# Reading a minibinder's interface with a CdiI immunity protein

The target is a CdiI immunity protein domain-containing protein from Lachnospiraceae, and the starting design is an 87-residue helical minibinder.

Target sequence: MNRFEIVKKYIDEYDYYDLLACGAPNDEFDSYSRKFANTITEKDSIEDIARLISETIDKAFAEEIKPEKFLETAKLIRKELYGDSE

Starting design: MDFEKVLEIIEEILEKIGGKEGDQLRSIIEHQIGMAEKGELTVEELEETIETVEEKKKKNAGKEKKVKRYEYILEMLNIILDALKSQ

Computed backbone of the complex, before any changes:
């Protein structure tokens, strides 16, 4: 999978606001996932990635969301982009 | 089904909700209507989505803001369902 596809998998799995589960189109989060795929580097910690996600969602949804909500998502993204064998 | 009239009714509901929440819910509803217009949405598929939203509402009981959001989604999906069944 390319970088975008890796990020999209985990962002859609999180499914913020249950938008996908409630019937939104499959590409609902693609603009965010593309931004993350283009922004994240190997130097970003799990916490850096979680903060990127939370700040982006805060701005888009006008709600304050703590980075801690995205730590597991960030961990999975970093692992698959840069890291560990399966 | 007259999707133009369905959209008018749904637009009134989305305007009552307003703000970014209204925009988020619009994404769901316009997608479902779009699929219905193309003949790509069955009654069974829409009933399954409604059941999913009902389960989400149950799991979030006590979270007043989330419950109200799911209630709006259910109201609008059921309008689409009724129109789809009347074909």
């Amino acid at each position: 999978m390319n970088r975008f596809e890796i990020v999209k998998k985990y962002i859609d799995e999180y499914d913020y606001y249950d938008l996908l589960a409630c019937g939104a189109p499959n590409d609902e989060f693609d603009s965010y996932s593309r931004k993350f795929a283009n922004t994240i580097t190997e130097k970003d910690s799990i916490e850096d990635i979680a903060r990127l996600i939370s700040e982006t969602i805060d701005k888009a949804f006008a709600e304050e969301i703590k980075p801690e909500k995205f730590l597991e998502t960030a961990k999975l993204i970093r692992k698959e982009l840069y890291g560990d064998s399966e | 089904m007259d999707f133009e009239k369905v959209l008018e009714i749904i637009e009134e509901i989305l305007e009552k909700i307003g703000g970014k929440e209204g925009d988020q819910l619009r994404s769901i509803i316009e997608h479902q209507i779009g699929m219905a217009e193309k003949g790509e949405l069955t009654v069974e598929e829409l009933e399954e989505t409604i059941e999913t939203v009902e389960e989400k509402k149950k799991k979030n009981a006590g979270k007043e803001k989330k419950v109200k959001r799911y209630e709006y989604i259910l109201e609008m999906l059921n309008i689409i369902l009724d129109a789809l069944k009347s074909q």

The binder's helices 2, 3 and 4 surround the target's stretch from Tyr17 to Pro25, with Ile28, Thr49, Val53, Tyr70 and Ile73 gathered around target Cys22. To one side, binder Lys20, Gln24 and Lys65 reach the target's Lys59 to Glu63.

Nothing here has been made or measured: all structures and outcomes are computed. Each variant is built from, and compared with, the best design so far, called the reference. Mutations always refer to the binder.

## 1. K20Y, Q32R, I73T

What happens when K20Y and Q32R in helix 2 join I73T in helix 4?

Result: Predicted binding is much weaker. Binder Lys20 and Gln32 hydrogen-bond to the target backbone in the reference, and Ile73 lies against target Cys22. The variant has no reliable pose, so we cannot tell which change matters.

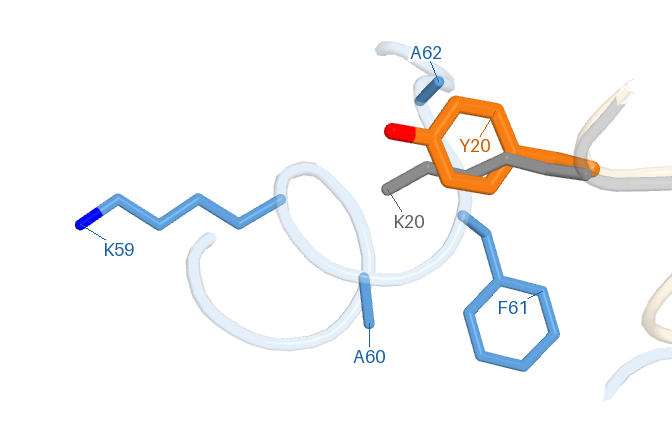
K20Y beside target Lys59 to Ala62, with the old side chain gray, the new one orange and target residues blue. Throughout, dashed lines are the polar contacts of just the one model drawn; the text follows the consensus of the predictions, so the two can differ.

## 2. K20Y, Q24V, S27F

Does helix 2 accept the more hydrophobic K20Y, Q24V and S27F?

Result: Computed binding weakens sharply, leaving the pose uncertain. Gln24 originally touches target Tyr17 and Phe61, while Ser27 hydrogen-bonds to target Glu28, which phenylalanine cannot do. K20Y recurs here, but is never tested alone.

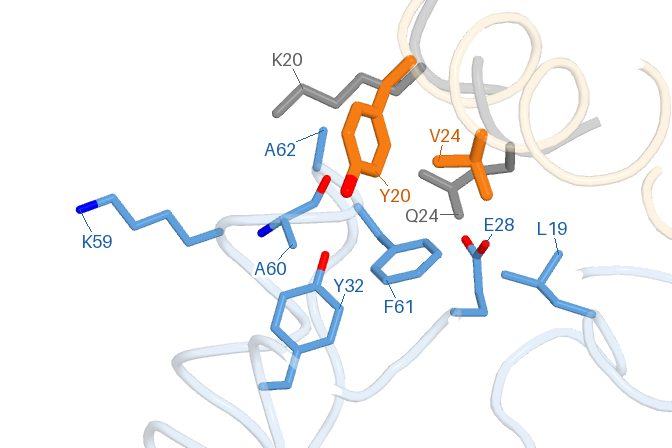
K20Y and Q24V overlaid on the reference pose, near target Leu19 and Phe61.

## 3. R69F

What does R69F, an aromatic ring replacing a charge in helix 4, do?

Result: Predicted binding is stronger, and this becomes the reference. Arg69 rests against target Tyr17; Phe69 keeps that contact and adds Leu19, while binder Lys66 also settles against Tyr17. The ring probably suits this hydrophobic patch better.

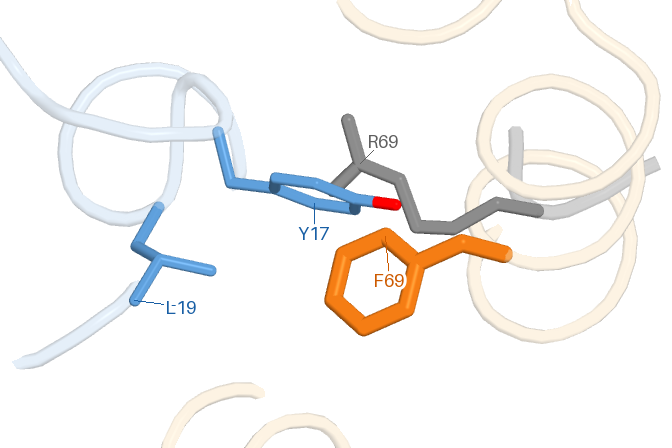
R69F with target Tyr17 and Leu19.

## 4. F69M

Can a flexible hydrophobic chain, F69M, do the same job?

Result: Modelled binding is weaker, so Phe69 stays. Methionine touches target Tyr17 but loses Leu19, suggesting that shape matters as well as hydrophobicity.

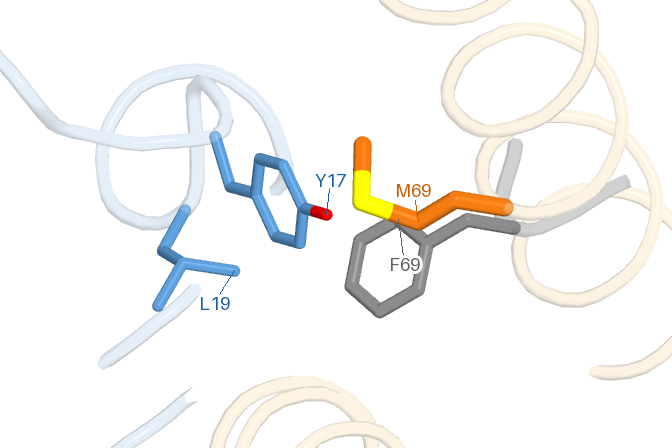
F69M with target Tyr17 and Leu19.

## 5. H31V, T52W, K65D

How do H31V, T52W and K65D fare, one in each contacting helix?

Result: Predicted binding falls steeply, with no dependable pose. In the reference, His31 covers target Ala24 and Pro25, Thr52 meets Ala21, and Lys65 grazes Glu63. Tryptophan could crowd its site and aspartate could repel Glu63, but neither effect is isolated.

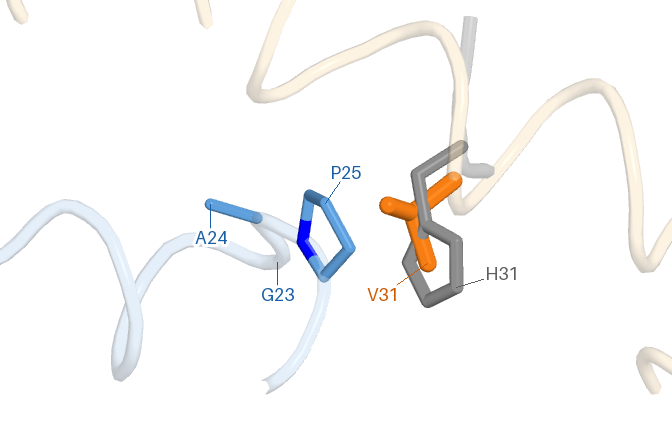
H31V overlaid on the reference pose, beside target Gly23, Ala24 and Pro25.

## 6. H31V

And H31V by itself?

Result: Again, binding is predicted to be much weaker. This mutation alone is enough to leave the pose uncertain. Short, branched and nonpolar, valine may be a poor match for the target's Gly23 to Pro25 loop and its exposed backbone.

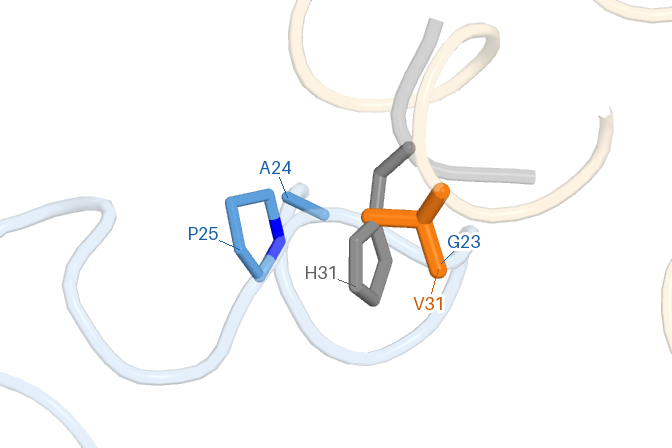
H31V beside target Gly23, Ala24 and Pro25.

## 7. I28M, Q32S, K56R

What about I28M, Q32S and K56R, which each keep their broad chemical class?

Result: The variant is far weaker in predicted binding, and cannot be placed reliably. The reference's Ile28 fits against target Cys22 to Ala24, Gln32 bonds to the Gly23 backbone, and Lys56 pairs with Asp18. Similar chemistry may not preserve the necessary reach and shape.

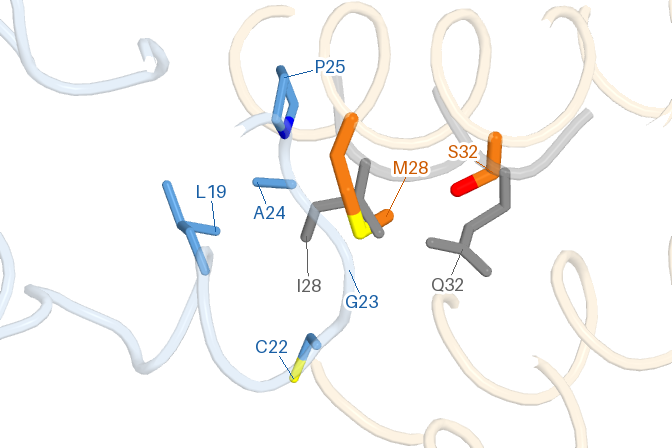
I28M and Q32S near target Cys22 to Pro25.

## 8. I28Q, H31I, F69V

Where do I28Q, H31I and F69V take us?

Result: Expected binding is much weaker. Glutamine brings polarity to the contact with target Cys22, isoleucine repeats valine's branching at 31, and valine removes the ring spanning target Tyr17 and Leu19. Without a trustworthy pose, each remains a suspect.

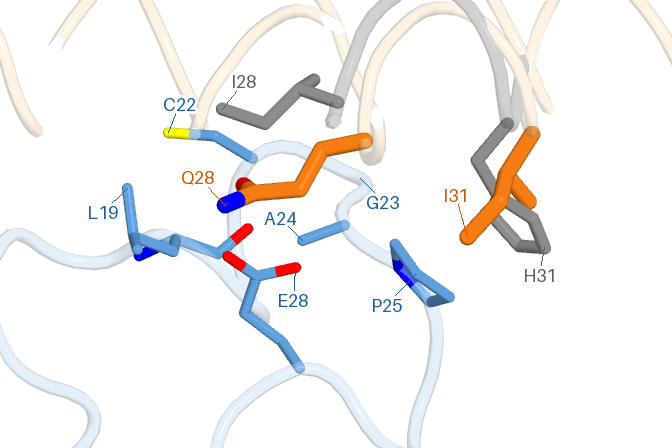
I28Q and H31I overlaid on the reference pose, near target Cys22 to Pro25.

## 9. T52N

Does T52N, exchanging small polar residues in helix 3, matter?

Result: Predicted binding is weaker. Thr52 sits against target Ala21, which asparagine only brushes, perhaps for lack of threonine's methyl group. Binder Tyr70 also loses its hydrogen bond to target Asp18, and Ile73 its contact with Cys22.

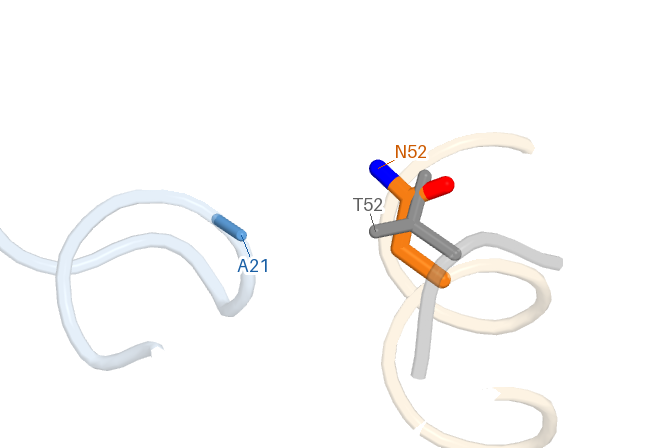
T52N beside target Ala21.

## 10. V53T, Y70K, S86A

What follows from V53T in helix 3, with Y70K and S86A in helix 4?

Result: Computed binding is stronger, and all three carry forward. Tyr70 hydrogen-bonds to target Asp18 and touches Cys22; Lys70 instead forms a salt bridge with Asp18. Thr53 retains valine's contact with Cys22, and position 86 has no steady target contact either way. The charge pairing is a plausible, though unisolated, explanation.

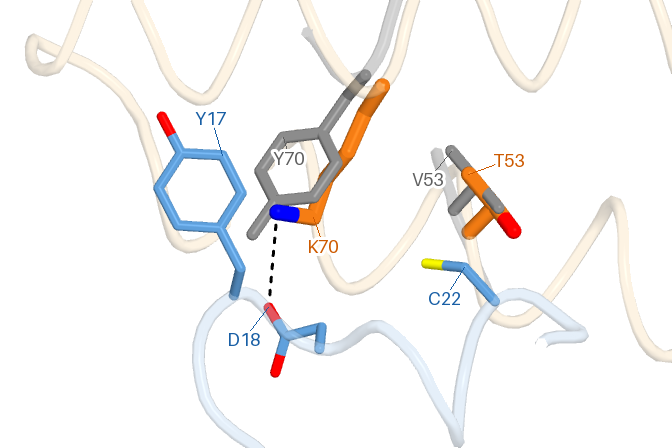
Y70K and V53T with target Tyr17, Asp18 and Cys22.

## 11. E21D, E54K, I73A

How does the design respond to E21D, E54K and I73A?

Result: Predicted binding is essentially unchanged, and the reference stands. Asp21 newly skims target Tyr17, while position 54 remains out of contact. Ala73 gives up target Cys22, but binder Lys70 now touches it, possibly compensating.

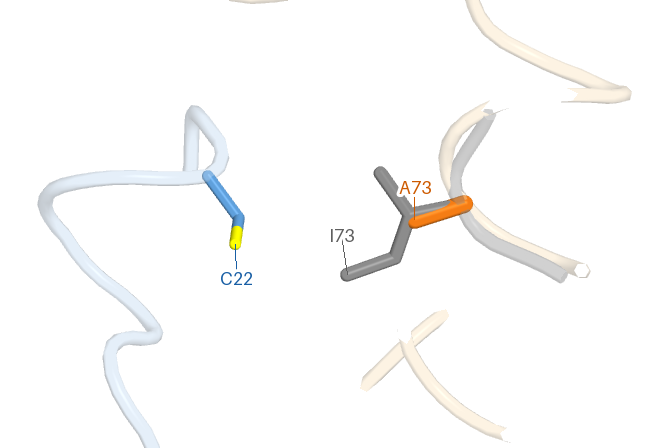
I73A near target Cys22.

## 12. K20A, Q32A, F69N

What if K20A, Q32A and F69N shorten three side chains?

Result: Modelled binding becomes far weaker, and the pose is uncertain. Lys20 only grazes target Ala60 in this reference, so losing Gln32's bond to target Gly23 or Phe69's ring seems the likelier cost.

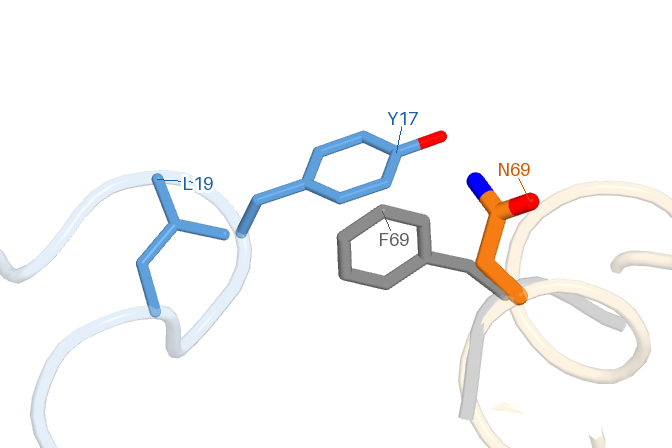
F69N overlaid on the reference pose, beside target Tyr17 and Leu19.

## 13. K56R, F69K, K70E

What comes of rearranging charges with K56R, F69K and K70E?

Result: There is a large loss in predicted binding, and no convincing pose. Both Lys56 and Lys70 pair with target Asp18 in the reference. Glu70 could repel it, while Lys69 returns a charge to the hydrophobic patch.

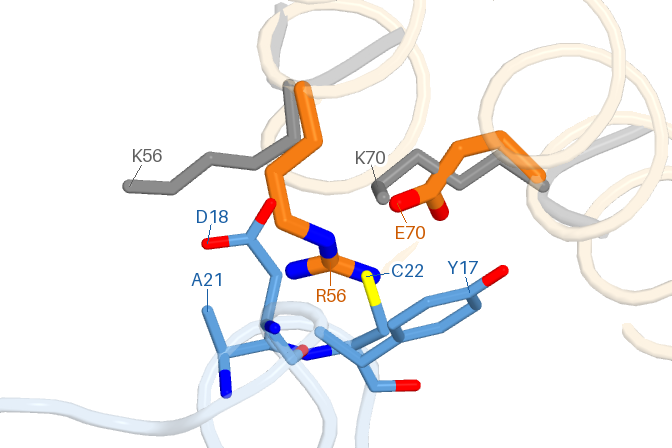
K56R and K70E overlaid on the reference pose, near target Asp18 and Cys22.

## 14. T49F, K66R, L77F

What do the larger side chains of T49F, K66R and L77F bring?

Result: Computed binding stays about level, so none is kept. Phe49 extends from target Cys22 to Gly23, Phe77 firms up a marginal Cys22 contact, and Arg66 adds a salt bridge to Glu63. However, binder Ile28 loses target Leu19 and Cys22, and His31 loses Ala24. Gains and losses may cancel.

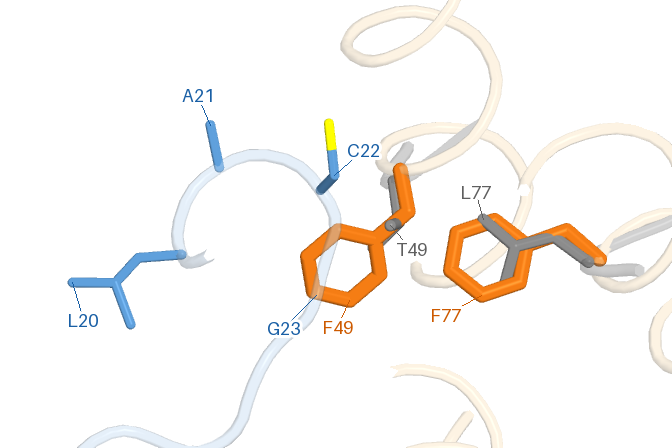
T49F and L77F around target Leu20 to Gly23.

## 15. H31N

How does a polar amide, H31N, behave in helix 2?

Result: Predicted binding hardly moves, and His31 stays. Asparagine keeps target Pro25 and trades the Ala24 contact for a hydrogen bond to the Gly23 backbone. Set beside valine, this suggests that the position prefers a flat, polar group.

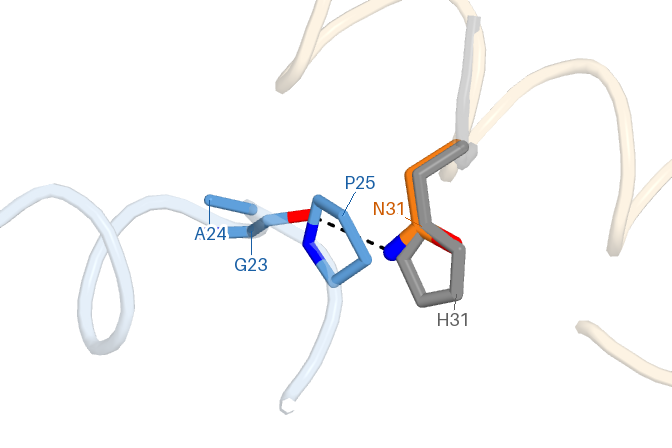
H31N with target Gly23, Ala24 and Pro25.

## 16. L77K

What does L77K do, further along helix 4?

Result: Binding is predicted to be weaker. Leu77 scarcely reaches target Cys22, whereas lysine hydrogen-bonds to its backbone. Yet binder Gln32, Thr49 and Thr52 lose their contacts with target Gly23, Cys22 and Ala21, respectively. The new bond apparently costs the surrounding fit.

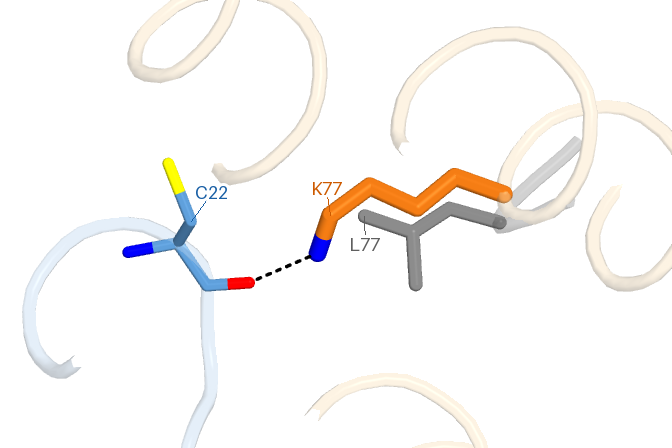
L77K beside target Cys22.

## 17. Q24S, H31N, K65R

What happens when H31N accompanies Q24S and K65R?

Result: Predicted binding is much stronger, and all three are kept. Arg65 preserves lysine's salt bridge with target Glu63 and adds hydrogen bonds to the Phe61 and Ala62 backbone. Ser24 touches target Leu19 where glutamine touched Phe61, and Asn31 again bonds to Gly23. Binder Glu21 gains a hydrogen bond to target Tyr17, despite nearing the like-charged Glu63. Since H31N alone is neutral, the gain probably involves Arg65 or Ser24, perhaps in combination.

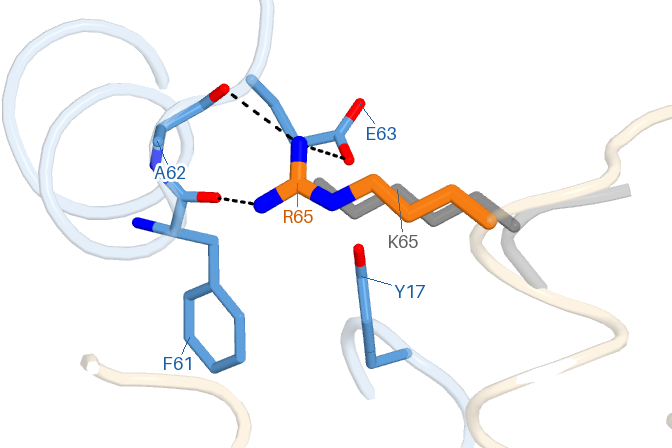
K65R with target Tyr17, Phe61, Ala62 and Glu63.

## What this target wants

The best design is variant 17, carrying Q24S, H31N, V53T, K65R, R69F, Y70K and S86A. Its modelled interface is confident, and its predicted binding is far stronger than the starting design's.

Final design: MDFEKVLEIIEEILEKIGGKEGDSLRSIIENQIGMAEKGELTVEELEETIETTEEKKKKNAGKERKVKFKEYILEMLNIILDALKAQ

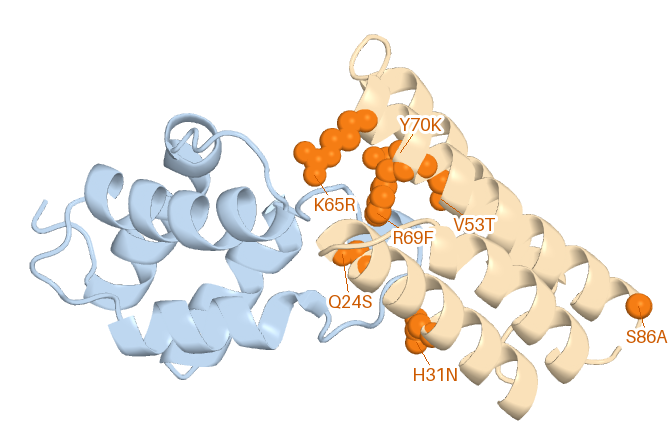
The final complex, with the target pale blue, the binder pale orange and side chains that differ from the start as orange spheres.

The predictions favor an aromatic ring at binder position 69, spanning target Tyr17 and Leu19, and asparagine or histidine at 31, against the target's Gly23 to Pro25 loop. They favor threonine at 52 against target Ala21, within a close fit where Ile28, Thr49 and Thr53 surround Cys22 and Gln32 bonds to Gly23.

With support only from combined mutations, they also favor lysines at 56 and 70 for target Asp18, arginine at 65 for Glu63 and its neighboring backbone, and a small serine at 24.

They disfavor valine at 31, asparagine at 52, methionine at 69 and lysine at 77. Acidic side chains facing target Asp18 or Glu63 at positions 70 and 65 also look risky, and extra bulk around Cys22 brings no evident predicted benefit.